User: The target is an IrrE N-terminal-like domain-containing protein, or possibly one domain of it, and the binder is a 71-residue minibinder.

Target: MGIEELDYLKHYKPTETELRMSESLISHGVTKPAHLETEKIQIAYRVLVMEMDFPSASFGRLGIVLKKGITGERYKNDFYHEFAHWLGHSGNQLQMSKQQKLAQEMQAEQMSLYLRIPYHMLNLVDFSSEDCIIEIADIFGVPIELAKRRLKKIEDNVLCHYDKDADLIHANKII

Starting binder: MKLKFSRQEKEEYRPVFEFIADAIKAKNGKVDQEELRKQFRKILRKILKARGIDVDDDDVLDAGIDEILAD

Co-folded model of the target and the binder:
Amino acid sequence: MGIEELDYLKHYKPTETELRMSESLISHGVTKPAHLETEKIQIAYRVLVMEMDFPSASFGRLGIVLKKGITGERYKNDFYHEFAHWLGHSGNQLQMSKQQKLAQEMQAEQMSLYLRIPYHMLNLVDFSSEDCIIEIADIFGVPIELAKRRLKKIEDNVLCHYDKDADLIHANKII
Amino acid sequence: MKLKFSRQEKEEYRPVFEFIADAIKAKNGKVDQEELRKQFRKILRKILKARGIDVDDDDVLDAGIDEILAD
């Protein structure tokens, strides 16, 4: 870490959604990255998961369907996307208008990001590292692209709240 | 044995039935009713098993499907 580097978590203020996702995970015993494996989440939440020869979908309170034959990263992405819908109790997506579906898809993507790289595990990451993105991807088992997205949100959060604390650092060192 | 479903359960299951029909149509161009019912039986059996109801008899499941789809 460089001279007088920001404590990234010192100024971090989780969003309401981010906090709710971590509270949910903690209440289900999900406190370590290993607990984020899809099978572990399925067991912890007792969510019914059905693998069928159909596109992935959330069936409201009934459970979720994942398309049969999807493996690896595609499977994890689909699982968490549909799990976010199931957890959100946003109603049966099969009965929604186009506008309702769009809003809930955006919410589900945001929820998925916070479920896969959750606030309560961020202390495992060395944010001062030049390879921070790779470290996030390794720790949480996520693709580089998702790690980048999460890091961007973290950096924006820290900078926003650091700036509100009266411009304490000469800006040229942070850039 | 006869399966009974609440109004709320019927309202939840009917969109699943239609989803399966749409998926079959997208894959095959048409909706084979035998395939639709077969797939819905698979899903219904899994949902019921998660509720603690283990149904082995396809005739029982088919009667349940008829009740779900009835008014």

What is the site like?

Expert: It is largely nonpolar. The target's strands contribute M50, E51, M52, A57, F59, L62 and V65, and its loops add L48, D53, F54, P55, S56, R61, N92 and L94. The binder meets it with helices 1 and 2. All structures and outcomes here are computed rather than measured, with binding inferred from how each modelled complex scores. Each mutant is built on the incumbent, the best binder so far, and compared with it.

User: What does R7E do to the starting binder?

Expert: Predicted affinity is about the same. Position 7, in helix 1, makes no steady contact with the target as either arginine or glutamate, which probably explains why reversing its charge matters so little. The starting binder remains the incumbent.

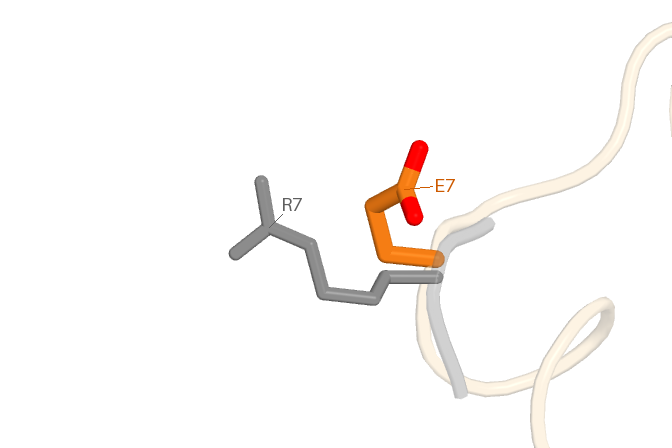
The R7E edit, with no target residue near enough to draw; close-ups show the old side chain in gray, the new one in orange and target residues in blue. Dashes in these pictures mark polar contacts in a single prediction; the discussion ignores those that don't recur across predictions.

User: How about P15T together with I43V?

Expert: The pair gives a predicted loss and is dropped. In the incumbent, P15 of helix 1 rests against target N92, L94 and Q95, while I43 of helix 2 lies on target M50, M52, F54 and F59. Threonine adds polarity and valine removes a carbon from a nonpolar contact. Either could hurt, but the mutant has no reliable pose and the effects cannot be separated.

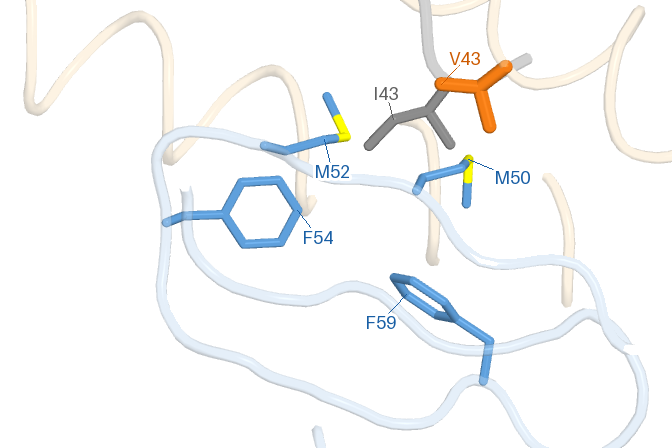
The I43V edit beside target M50, M52, F54 and F59.

User: And V16K with K27R?

Expert: Predicted affinity decreases sharply, so neither is kept. Both sit in helix 1, where V16 touches target F59 and K27 forms a salt bridge with target D53. Arginine preserves the positive charge, whereas lysine at 16 brings a charge to a nonpolar contact. That makes V16K the likelier cause, though it is not tested alone and the mutant's placement is uncertain.

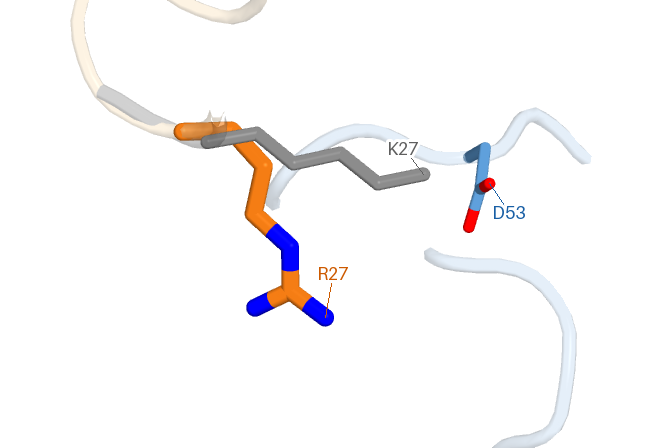
The K27R edit near target D53, overlaid on the incumbent's pose.

User: What happens with A50L?

Expert: This mutant is inferior by the score, and alanine stays. The binder's A50, in helix 2, sits against target L48. Leucine suits that neighbor chemically but may need more room than there is. With no dependable pose, crowding is only an inference.

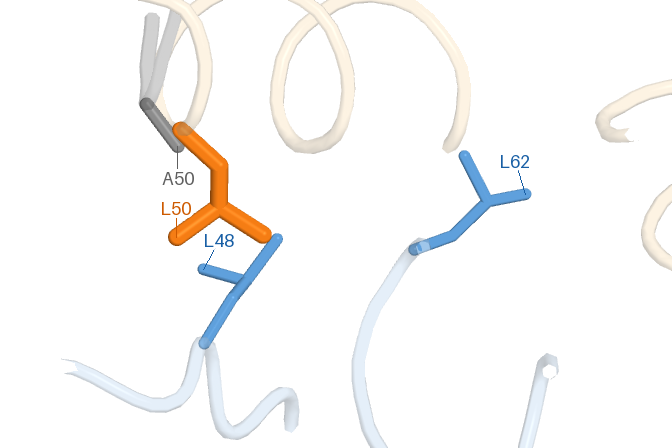
The A50L edit near target L48 and L62, overlaid on the incumbent's pose.

User: What about P15S alone?

Expert: It brings a predicted loss and is set aside. Serine replaces the ring that meets target N92, L94 and Q95 with a small, polar, more flexible residue, and no convincing pose emerges. Both mutants lacking P15 fare worse, suggesting that its nonpolar surface or rigidity is useful.

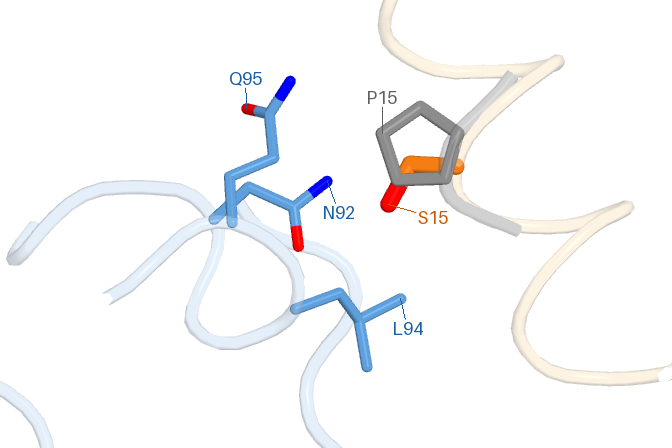
The P15S edit near target N92, L94 and Q95, overlaid on the incumbent's pose.

User: How does F19M with K46R fare?

Expert: Predicted affinity decreases, leaving the incumbent in place. Its F19, in helix 1, nestles among target F54, A57, F59 and L94, and its K46, in helix 2, leans on target M50. Methionine gives up a flat, rigid ring, and arginine has a bulkier tip than lysine. The model cannot place this mutant with confidence, and either edit may be responsible.

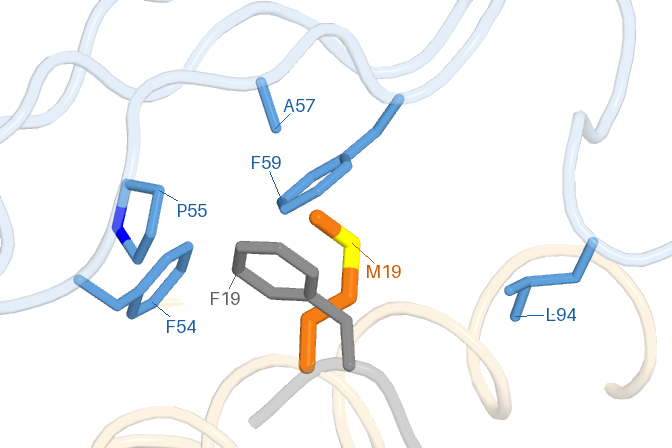
The F19M edit among target F54, P55, A57, F59 and L94.

User: What does Y13M do?

Expert: The score shows essentially no change. Y13 in helix 1 lies against target L62, which methionine only grazes. The full tyrosine contact therefore seems to contribute little, but the incumbent keeps it.

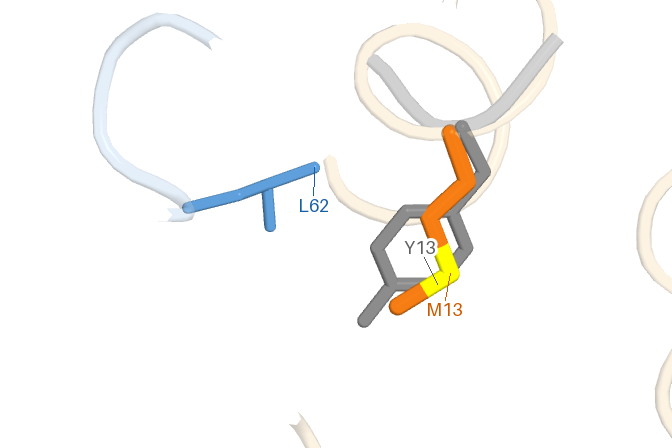
The Y13M edit beside target L62.

User: And A23V?

Expert: The result is a large predicted loss, so it is not carried forward. A23 in helix 1 touches target F54 with just a methyl group. Valine branches close to the backbone and is less suited to helices, so it could crowd the target loop or disturb the binder. The pose is too uncertain to say which.

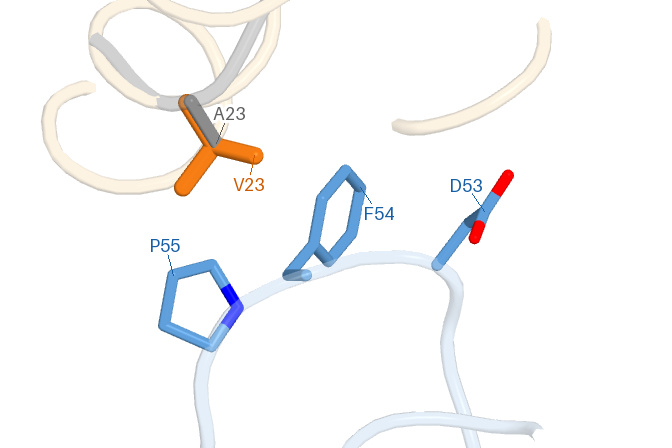
The A23V edit near target D53, F54 and P55, overlaid on the incumbent's pose.

User: How about I20F?

Expert: It is inferior by the score, and isoleucine is retained. I20, also in helix 1, contacts target F54. Aromatic rings can pair well, but this mutant yields no trustworthy pose, perhaps because the ring does not fit the space isoleucine occupies.

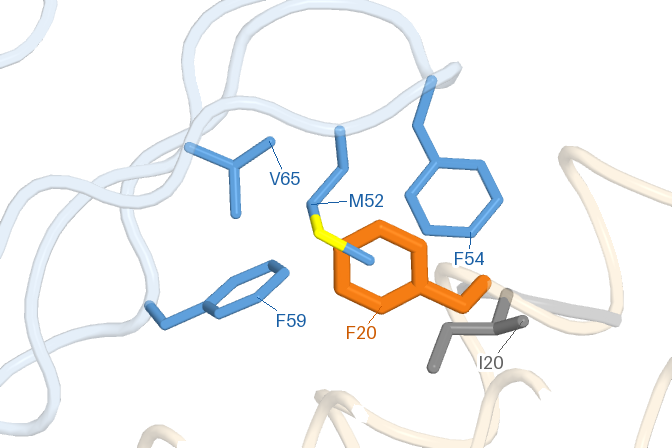
The I20F edit near target M52, F54, F59 and V65, overlaid on the incumbent's pose.

User: What happens with F19Y?

Expert: Predicted affinity increases greatly, and this mutant becomes the incumbent. Tyrosine keeps the ring's contacts with target F54, A57 and F59 and adds a hydrogen bond to the backbone of target P55. Target L94 now meets binder E18 instead of residue 19, and binder I43 loses touch with target F59.

The only chemical addition is a hydroxyl. It plausibly anchors the ring to the loop, since a hydrogen bond needs a particular geometry and can fix a position more precisely than nonpolar contact alone.

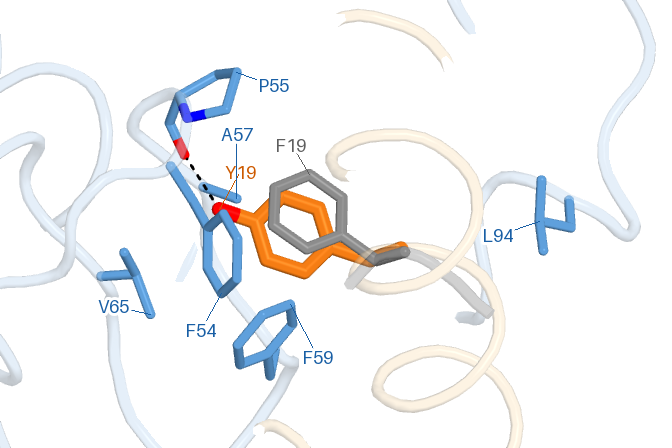
The F19Y edit among target F54, P55, A57, F59, V65 and L94.

User: What does I43F do on that background?

Expert: It gives a predicted gain and joins F19Y in the incumbent. Isoleucine here touches target M50 and M52. Phenylalanine keeps M50, leaves M52 and reaches L62 and V65, so it probably fills the nonpolar strand surface better.

Other contacts shift too. Binder Y19 now lies against target P55 and also hydrogen-bonds to the backbone of S56. Binder A23 moves from target F54 to P55, Q39 largely loses F54, and the salt bridge from K27 to target D53 disappears. That bridge is evidently dispensable in this arrangement.

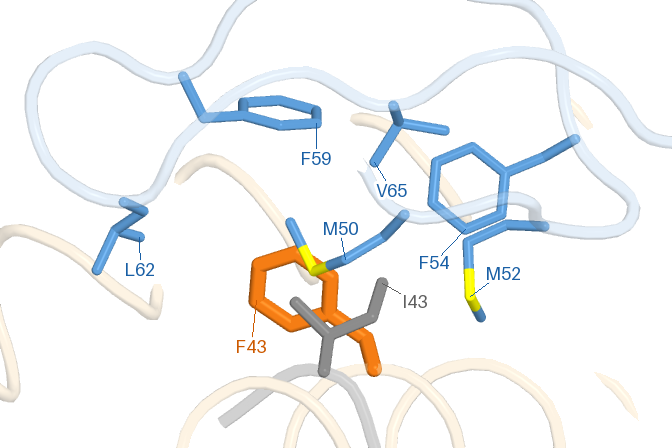
The I43F edit among target M50, M52, F54, F59, L62 and V65.

User: And Q39L?

Expert: This mutant is far inferior by the score and is discarded. Q39 in helix 2 only brushes target M52, D53 and F54, yet the leucine version has no credible pose. Such light contacts do not explain a loss this large.

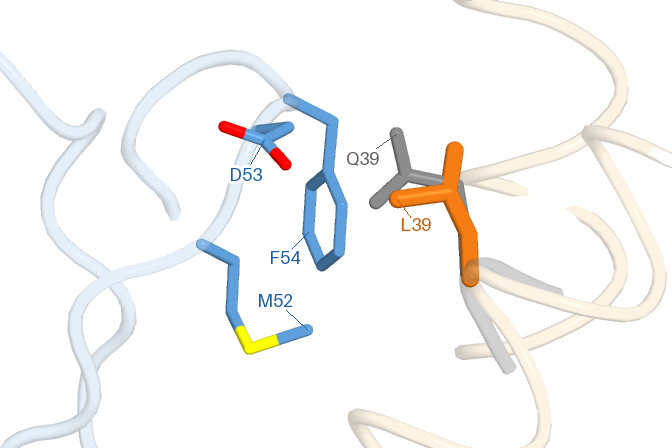
The Q39L edit near target M52, D53 and F54, overlaid on the incumbent's pose.

User: How does K42I fare?

Expert: Predicted affinity decreases steeply, so the incumbent stands. K42 in helix 2 currently forms a salt bridge with target D53, which isoleucine trades for contact with target M52. Binder F43 also picks up M52 but loses target V65, and binder E12 loses its salt bridge with target R61. The cost may lie in this wider rearrangement, so it cannot simply be assigned to the missing lysine charge.

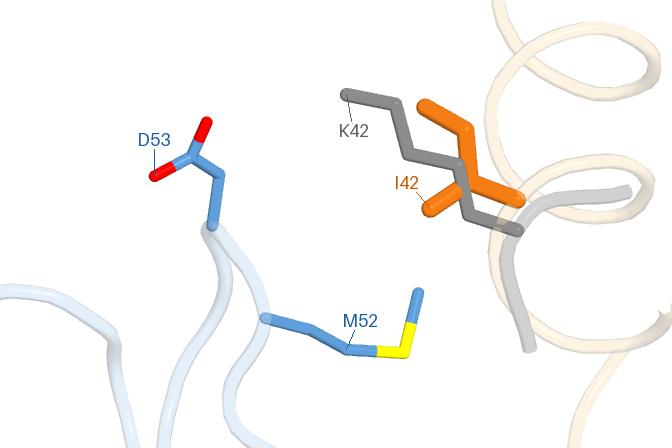
The K42I edit beside target M52 and D53.

User: What about K42D with I47Y?

Expert: Together they are superior by the score, and both enter the incumbent. At 47, in helix 2, isoleucine touches target M50 and L62, and the larger tyrosine extends that coverage to L48. Binder F43 gains target F54, and binder K46 forms a hydrogen bond to the backbone of target E51.

Meanwhile, D42 replaces the salt bridge with a negative charge close to target D53, which would ordinarily be repulsive. Better packing may outweigh that, but neither edit is tested alone, so neither can take the credit. The pair does show that this design can do without a positive charge at 42.

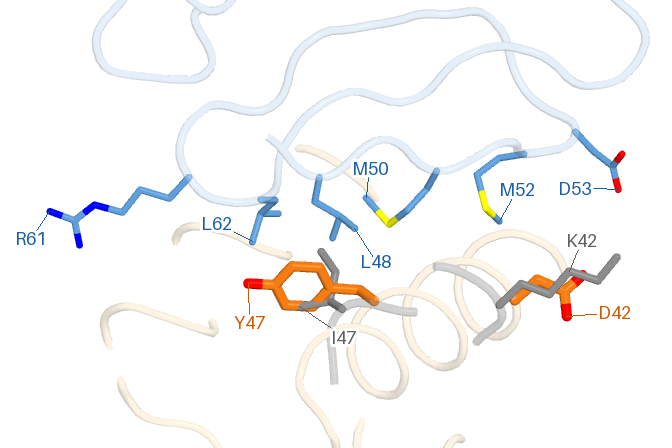
The I47Y and K42D edits with target L48, M50, M52, D53, R61 and L62.

User: What does I20E do?

Expert: A large predicted loss follows, and I20 stays. Glutamate still touches target F54, but binder F43 loses both F54 and V65. A carboxylate beside a nonpolar ring probably gives up water without finding a partner. Together with I20F, this suggests that position 20 is sensitive to both shape and polarity.

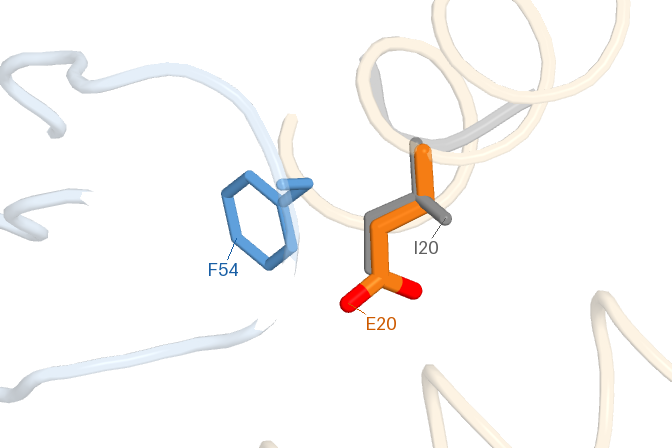
The I20E edit beside target F54.

User: And Y13D with Y47I?

Expert: Predicted affinity decreases heavily, and neither is adopted. Aspartate puts a charge where Y13 meets target L62, while isoleucine removes the ring spanning target L48, M50 and L62 and leaves D42 without the edit it arrived with. No reliable pose results. Tolerance of methionine at 13 says little about aspartate, so this pair does not isolate the value of Y47.

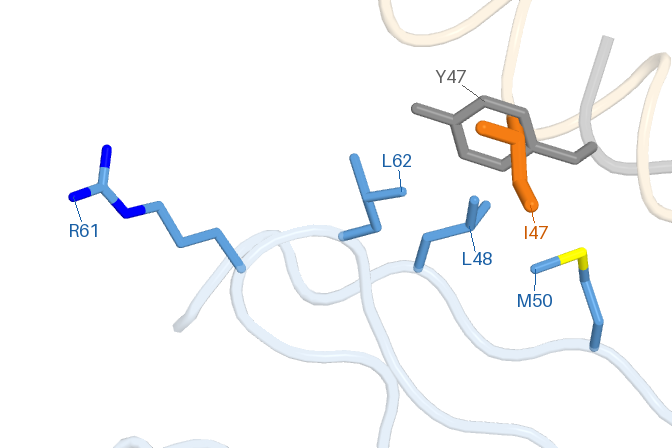
The Y47I edit with target L48, M50, R61 and L62.

User: How about R51Q?

Expert: Predicted affinity holds about level, and the incumbent is unchanged. The binder's R51, in helix 2, has no consistent target contact, and glutamine just skims target L48. The position appears peripheral.

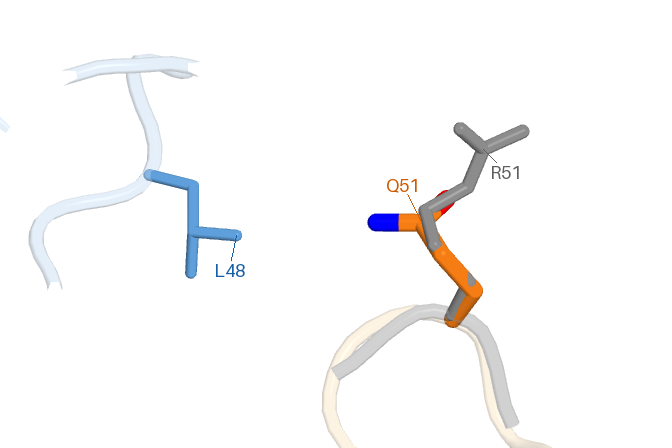
The R51Q edit near target L48.

User: What happens with F43L?

Expert: The mutant is much inferior by the score, so phenylalanine stays. F43 touches target M50, F54, L62 and V65. Leucine keeps M50 and F54 and adds M52, but loses L62 and V65. Binder E12 also loses target L62, Y19 loses its packing against P55, and D42 is no longer close to D53. Like isoleucine, leucine seems to lack the ring's reach, so being nonpolar is apparently not enough here.

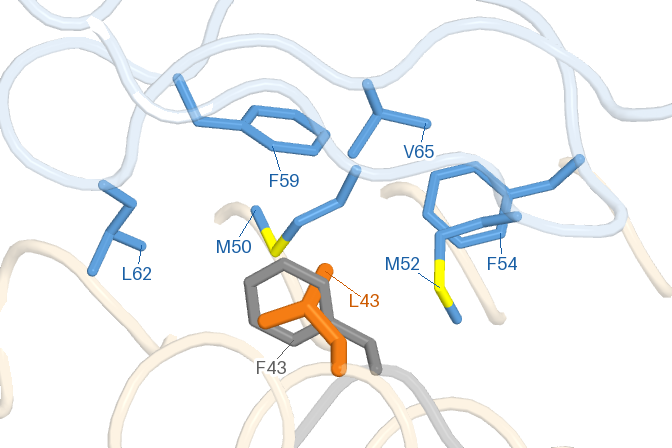
The F43L edit among target M50, M52, F54, F59, L62 and V65.

User: Which design is best overall?

Expert: It is the one carrying F19Y, K42D, I43F and I47Y. It shows a large predicted gain over the start, and its interface is modelled with confidence.

Final binder: MKLKFSRQEKEEYRPVFEYIADAIKAKNGKVDQEELRKQFRDFLRKYLKARGIDVDDDDVLDAGIDEILAD

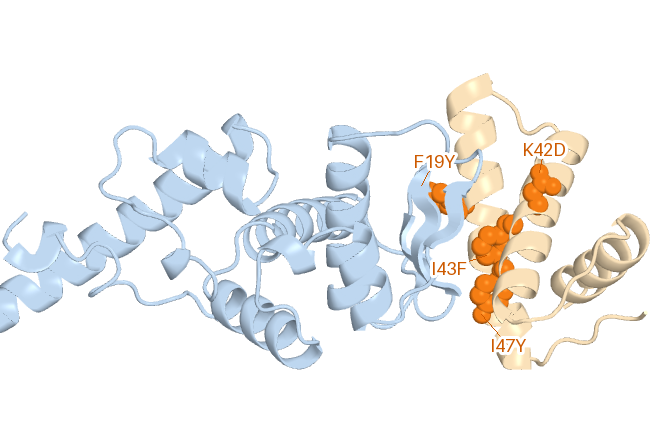
The whole final complex, with the target in pale blue, the binder in pale orange and side chains that differ from the start as orange spheres.

User: So what does this target want from a binder?

Expert: The predictions favor aromatic side chains on its nonpolar surface, anchored by hydrogen bonds to its backbone. The clearest cases are binder Y19, whose ring meets target F54, P55, A57 and F59 while it hydrogen-bonds to P55 and S56, and binder F43, which spans target M50, F54, L62 and V65. Tyrosine at 47 covers target L48, M50 and L62, though it is supported only in combination with D42.

Around these, the predictions favor proline at binder position 15, isoleucine at 20, alanine at 23 and 50, and glutamine at 39. The best design also keeps V16 against target F59, K46 bonded to the target E51 backbone, and E12 paired with target R61, although none is tested alone. It has no salt bridge to target D53, and binder positions 7, 13 and 51 tolerate the single edits tried.

The predictions argue against extra bulk at 20, 23 and 50, leucine at 39, isoleucine at 42 and a smaller aliphatic side chain at 43. They also disfavor charge at 20, and possibly at 13 and 16, where the binder faces nonpolar target residues.